Designing a minibinder against the CapF C-terminal domain protein

A phenylalanine sits in a loop between a short helix and a β-strand on the target, within reach of several binder strands at once. This target is a bacterial capsular polysaccharide assembling protein CapF C-terminal domain-containing protein, and the binder is an 80-residue minibinder. Nothing here is measured: structures and binding effects alike are computational predictions.

Target sequence: MSEVEFLDISGETREDPRGFVFFPWQEGVQEPQDLLRTFHLVSIAPGQVRGNHLHPGHRECLFPFHGAGVLIWETPTGEAQERLLTGKRTLVRIPPGIAHALKNPGPEILYVLAWRERAGDSSAPETVPHPLGGGD

Starting binder: MKKVTFDVVAYLNDEPGKLRIVVMEREVPEDATEEELEELKKEVARELKEDGFTPLNMIAVPNDAEEDQEIKGEPVEVEQ

Structure prediction before any mutation:
């Protein structure tokens, strides 16, 4: 059963006054073109929710690096799950086909680095809307 | 002054094929122009090259962004 993964990469992080460096790909990236094509930042205002989708042919990786986030997802049986992302340097990996959304509980803007990795048949739509219900 | 965050996909020249993300911050005047921000992106790329990295892709994010948005990374030009 494919599950959402939460990886603590704090041991793979180096900080100095300029910023920090981290290694989310401890093993080499086989096809960096998909990573580079999909590399982006998502910003989410306090109290807002983004996502509400799934990716049938891609694994999605999320790295929150400023602010706090709540990941909301559905299990393959349709059961809703959520998890507060409170640790610094947590990498989230979402399997293909798992519907998810990201909520900013506030009070700061939430910044998340995101990219996708191919995980099978490329003929599927890259992103499929899937509402999860958003706010409390 | 405001902060701008740079999220850079790069590799160390001694370990090609092992990609890393480098997050760096700089301060700029509140009224910095687009041209000044583009020059700062070039400066960040140059600094990384001096540190032994080859940058591949970069996002520049002003830390005063308050809206929901999505910002795609842009390729870093390779100088010959």
């Amino acid at each position: 059963m494919s599950e959402v993964e939460f990886l603590d990469i704090s041991g793979e992080t180096r900080e100095d006054p300029r910023g920090f460096v981290f290694f989310p790909w401890q093993e080499g990236v086989q096809e960096p073109q998909d990573l580079l094509r999909t590399f982006h930042l998502v910003s989410i205002a306090p109290g807002q929710v983004r996502g509400n989708h799934l990716h049938p042919g891609h694994r999605e990786c999320l790295f929150p690096f400023h602010g706090a986030g709540v990941l909301i997802w559905e299990t393959p049986t349709g059961e809703a799950q959520e998890r507060l992302l409170t640790g610094k340097r947590t990498l989230v990996r979402i399997p293909p086909g798992i519907a998810h959304a990201l909520k900013n509980p506030g009070p700061e803007i939430l910044y998340v680095l995101a990219w996708r990795e191919r995980a099978g048949d490329s003929s599927a739509p890259e992103t499929v809307p899937h509402p999860l219900g958003g706010g409390d | 002054m405001k902060k701008v965050t740079f999220d850079v996909v790069a590799y160390l020249n001694d370990e090609p094929g092992k990609l890393r993300i480098v997050v760096m911050e700089r301060e700029v005047p509140e009224d910095a122009t687009e041209e000044e921000l583009e020059e700062l992106k070039k400066e960040v790329a140059r600094e990384l090259k001096e540190d032994g990295f080859t940058p591949l892709n970069m996002i520049a994010v002003p830390n005063d962004a308050e809206e929901d948005q999505e910002i795609k990374g842009e390729p870093v030009e390779v100088e010959q």

That phenylalanine is target Phe39. In the starting model, binder Val9, Asn57 and Ile59 rest against it, while the binder's second and fourth strands form backbone hydrogen bonds with target strands. Every mutation below is in the binder, and each variant is built on the running best and compared with it.

With p.Ile59Tyr, the design ranks far worse. Binder Ile59, on the third strand, nestles against target Phe39, His40 and Leu41, whereas the tyrosine variant has no reliably predicted binding arrangement. The larger, polar-tipped ring probably does not fit, and isoleucine stays.

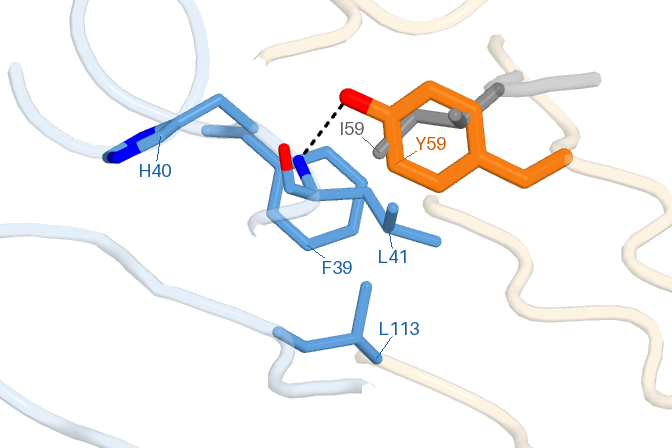
Binder p.Ile59Tyr near target Phe39, His40 and Leu41, with the old side chain gray, the new one orange and target residues blue. These views use one predicted model apiece and draw its polar contacts as dashes; the discussion ignores those that don't recur across predictions.

The mutation p.Asp7Ala improves predicted binding. On the first strand, aspartate lies against target Phe65 and Leu113, while alanine meets target Phe39 and Leu113. The likely benefit is that a charged group no longer has to shed water in a greasy patch. This becomes the running best.

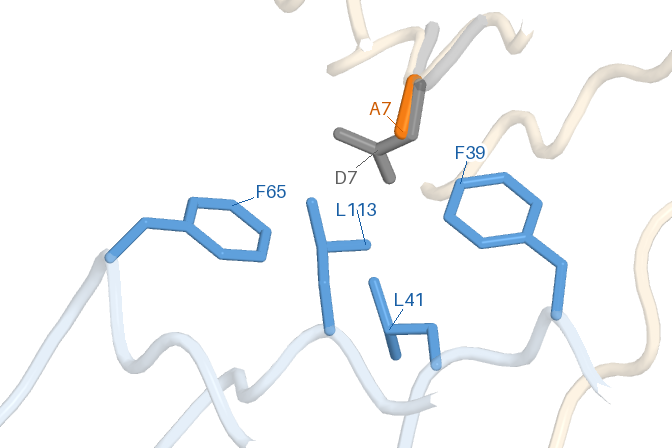
Binder p.Asp7Ala among target Phe39, Leu41, Phe65 and Leu113.

The combination p.Val22Ala/p.Met24Ile/p.Asn63Arg ranks higher. The two second-strand mutations loosen contact with target Val21 and Arg18, respectively. In the binder loop, Asn63 only grazes target Tyr111, but Arg63 lies against it and hydrogen bonds to target His66. Arginine's reach is a plausible explanation, although this variant cannot separate the three mutations. All are carried forward.

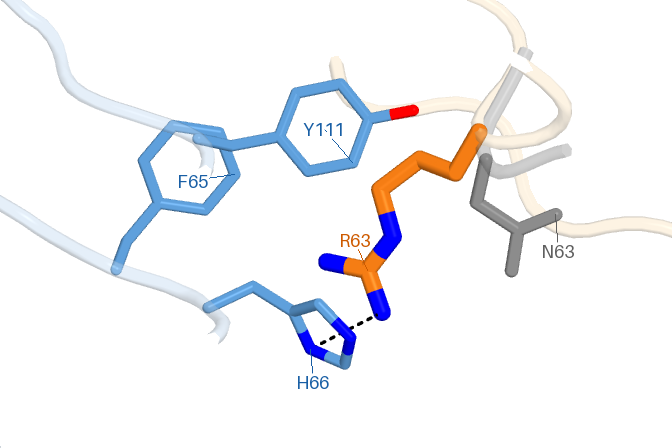
Binder p.Asn63Arg beside target Phe65, His66 and Tyr111.

Predicted binding is essentially unchanged by p.Arg20Trp. The second-strand arginine hardly reaches target Phe23, while tryptophan spreads across target Arg14, Val21, Phe22 and Phe23. The added contact brings no evident benefit, so arginine stays.

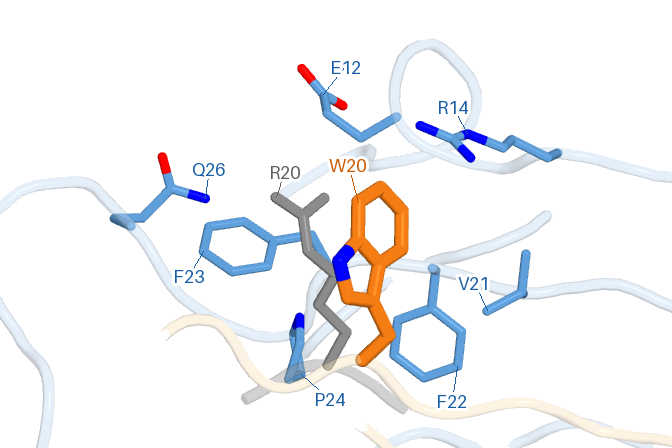
Binder p.Arg20Trp with target Arg14, Val21, Phe22 and Phe23.

The variant p.Leu19Ile ranks about the same and is set aside. Leucine in this binder loop touches Pro32, Leu35 and Leu36 on the target helix. Isoleucine keeps only the proline contact, which suggests that the other two matter little.

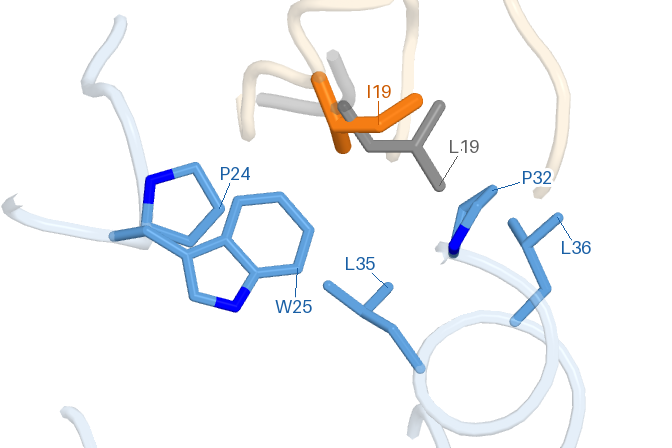
Binder p.Leu19Ile near target Pro32, Leu35 and Leu36.

With p.Arg26Gly, the modelled interaction holds steady. This second-strand arginine only brushes target Arg18, and glycine makes no lasting contact, so there seems little to lose. The running best stands.

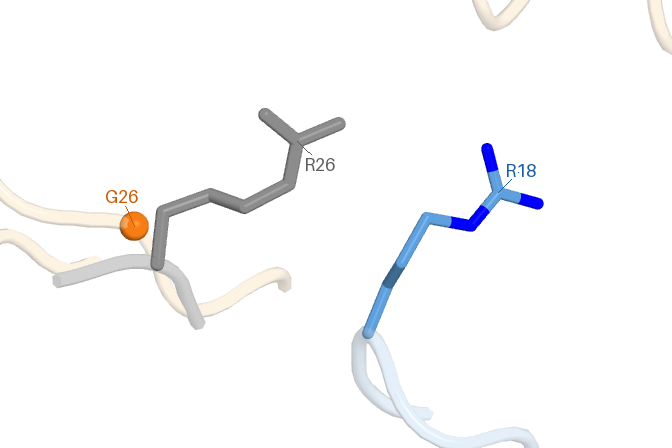
Binder p.Arg26Gly beside target Arg18.

Introducing p.Ile71Leu leaves the ranking about level. Both residues pair the binder's fourth strand with target Leu41 through a backbone hydrogen bond, which needs no particular side chain. Isoleucine is retained.

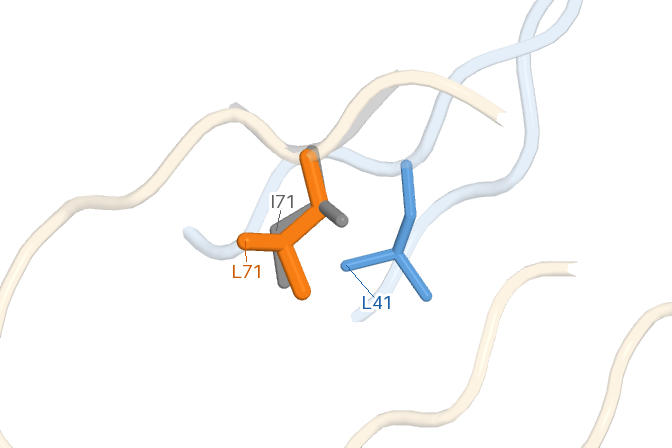
Binder p.Ile71Leu next to target Leu41.

For p.Leu19Ser/p.Asn57Val/p.Ile71Tyr, predicted binding is about unchanged. Binder Ser19 trades leucine's hydrophobic contacts for a hydrogen bond to target Glu31. Binder Val57 sits more closely against target Leu36 and Phe39, and binder Tyr71 adds packing against target Leu41. Gains and losses may cancel, or each may be small. None is kept.

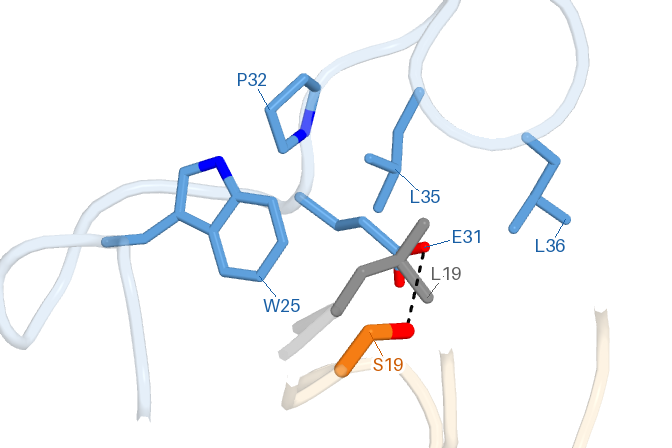
Binder p.Leu19Ser with target Glu31, Pro32, Leu35 and Leu36.

The variant p.Arg20Tyr/p.Ala22Val/p.Arg63Asn ranks lower and is dropped. Binder Tyr20 and Val22 add packing around target Val21, but restoring binder Asn63 removes the hydrogen bond to target His66 and most contact with target Tyr111. This fits a useful role for the arginine at 63, though the tyrosine could also be a liability.

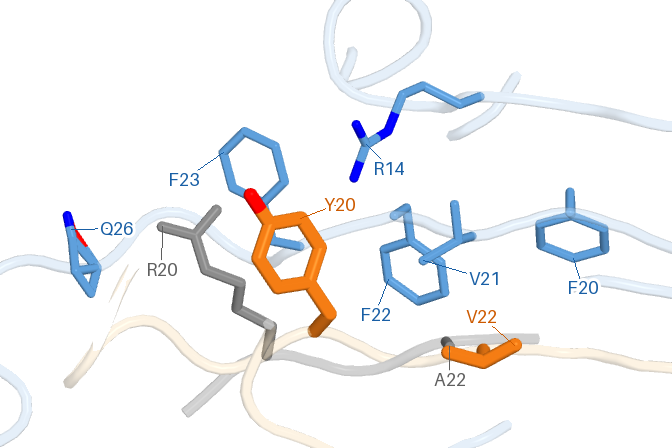
Binder p.Arg20Tyr/p.Ala22Val near target Phe20, Val21, Phe22 and Phe23.

With p.Glu47Gln/p.Val61Ile/p.Arg63Ile, the modelled interaction gets much weaker. Binder helix position 47 loses a marginal contact with target Arg18. Binder Ile61 keeps valine's contact with target Leu41 and adds target Phe65 and Tyr111, while binder Ile63 gives up the bond to target His66. Losing arginine and crowding position 61 may both contribute, and the set is discarded.

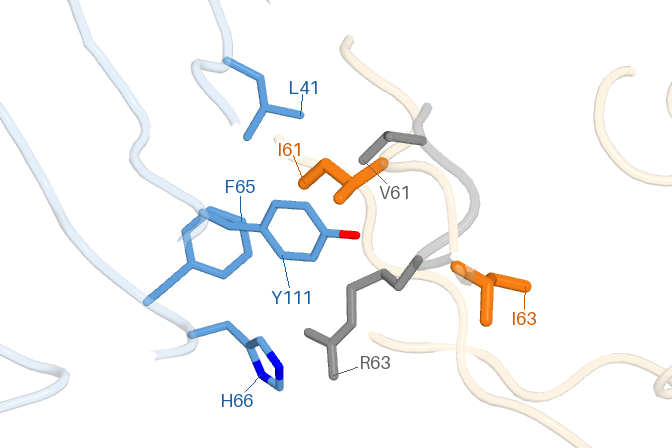
Binder p.Val61Ile/p.Arg63Ile among target Leu41, Phe65, His66 and Tyr111.

Predicted binding is reduced by p.Leu56Asp. Either residue on the third strand touches target Leu36, but a carboxylate is a poor partner for a hydrocarbon side chain, which probably explains the drop. Binder Glu70 also loses contact with target Val42. Leucine stays.

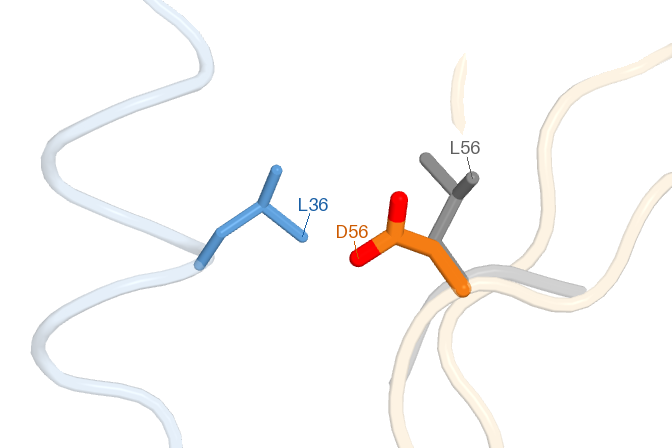
Binder p.Leu56Asp beside target Leu36.

The set p.Leu56Ile/p.Ala65Tyr/p.Gln69Phe ranks far lower and is not adopted. Binder Ile56 still meets target Leu36, and binder positions 65 and 69 keep their backbone bonds to target Tyr111 and Ser43, respectively. The phenylalanine even adds packing against target Leu41, Ser43 and Tyr111. However, neighbouring binder Glu70 loses its salt bridge to target Arg50. The new rings may displace this segment, but no single mutation can be blamed.

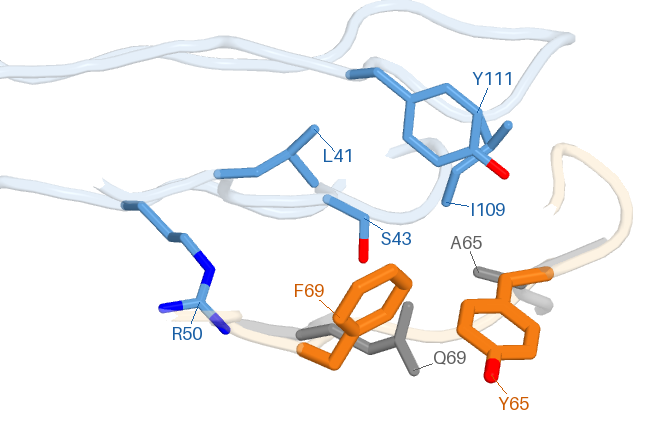
Binder p.Ala65Tyr/p.Gln69Phe with target Leu41, Ser43, Arg50 and Tyr111.

With p.Lys18Glu/p.Glu47Asp/p.Ala65Arg, the ranking hardly moves. Binder loop position 18 has no stable target contact either way, and binder Asp47 loses only a faint touch on target Arg18. Binder Arg65 skims target Ile109 and Tyr111 without alanine's backbone bond to the latter, so that bond appears dispensable here. These mutations are left behind.

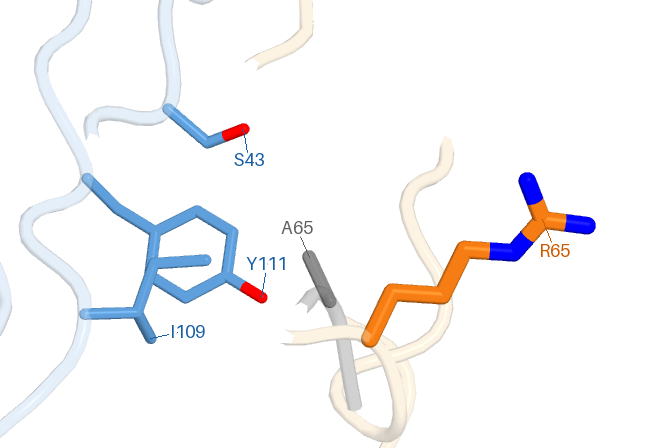
Binder p.Ala65Arg near target Ser43, Ile109 and Tyr111.

The combination p.Val9Ile/p.Gly17Trp/p.Glu47Trp weakens the modelled interaction and is rejected. Binder Ile9 touches target Leu35, Leu36 and Phe39, as valine does. Binder Trp17 finds no steady partner, and binder Trp47 leans on target Arg18. Meanwhile binder Leu56 loses contact with target Leu36, perhaps crowded by the isoleucine, although either tryptophan could share responsibility.

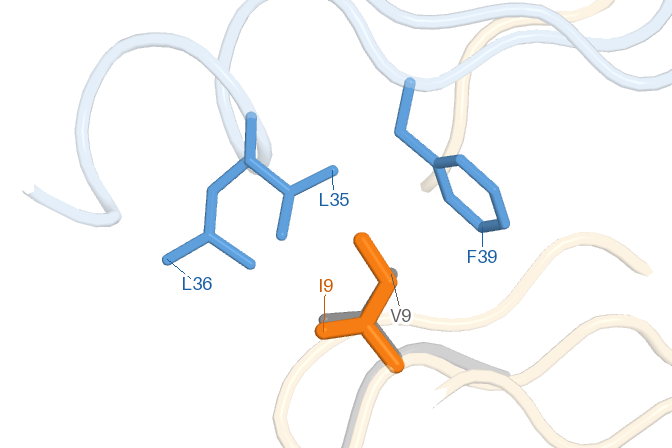
Binder p.Val9Ile among target Leu35, Leu36 and Phe39.

The variant p.Ile71Phe ranks roughly level with the running best. It keeps the backbone bond to target Leu41 and adds ring packing there, while binder Gly73 loses its backbone bond to target Phe39. With no net gain, isoleucine remains.

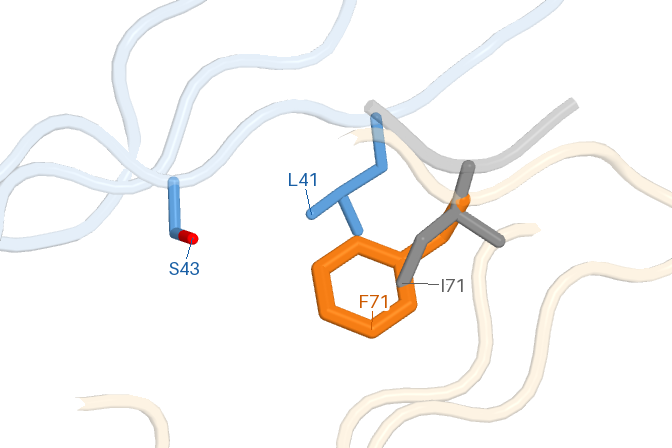
Binder p.Ile71Phe beside target Leu41 and Ser43.

After p.Ala65Met, predicted binding is about the same, so alanine stays. Methionine preserves the loop's backbone bond and adds contact with target Leu41 and Tyr111. Binder Glu70 parts from target Val42 here too, so that loss alone is unlikely to explain the earlier drops.

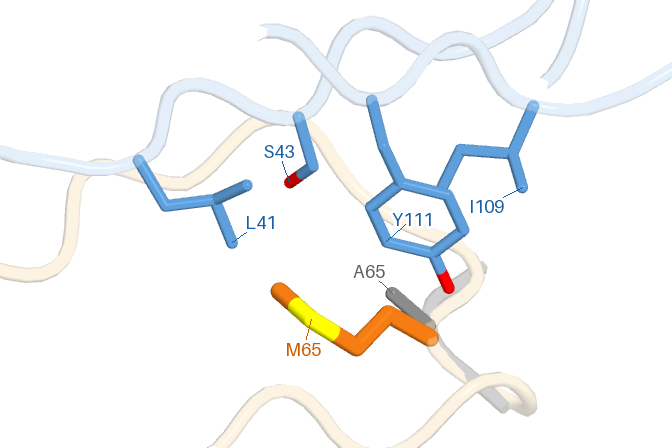
Binder p.Ala65Met with target Leu41, Ser43, Ile109 and Tyr111.

The reversion p.Ala22Val leaves predicted binding effectively unchanged and is not kept. Valine restores packing against target Val21, which alanine scarcely reaches. This suggests that the two earlier combinations involving position 22 owe their outcomes to their other mutations.

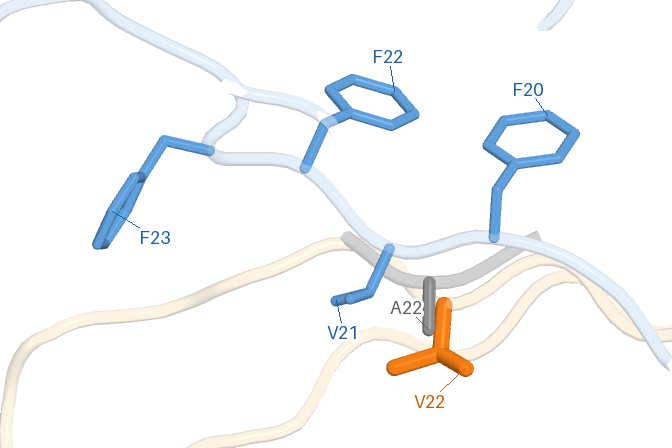
Binder p.Ala22Val near target Phe20, Val21, Phe22 and Phe23.

The best design overall carries p.Asp7Ala/p.Val22Ala/p.Met24Ile/p.Asn63Arg. It ranks far better than the start, and its interface is predicted with confidence.

Final binder: MKKVTFAVVAYLNDEPGKLRIAVIEREVPEDATEEELEELKKEVARELKEDGFTPLNMIAVPRDAEEDQEIKGEPVEVEQ

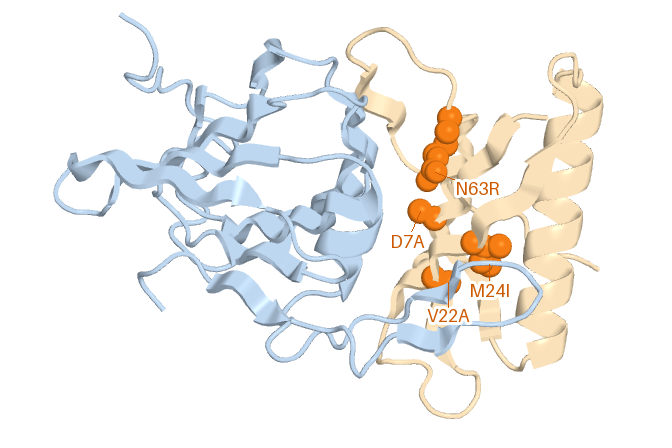
The final complex, with the target pale blue, the binder pale orange and side chains that differ from the start as orange spheres.

Against this target, the predictions favor compact nonpolar side chains around target Phe39, Leu36, Leu41 and Leu113, supplied by binder Ala7, Val9, Leu56, Ile59 and Val61. Single mutations support the choices at 7, 56 and 59, while the evidence at 9 and 61 comes only from combinations. Binder Ile21 and Val23, never varied, extend this surface to target Trp115, Phe20 and Phe22.

Around that core, the predictions appear to favor a long hydrogen-bonding side chain at binder position 63, where arginine reaches target His66 and Tyr111. The best model also retains salt bridges from binder Asp51 to target Arg18 and from binder Glu70 to target Arg50, plus backbone pairing from binder Gln69 and Ile71 to target Ser43 and Leu41. Binder positions 19, 22, 26 and 71 tolerate change, and extra packing at 20, 65 or 71 brings no predicted gain. The clearest things to avoid are aspartate at binder position 7 or 56 and a ring as large as tyrosine at 59.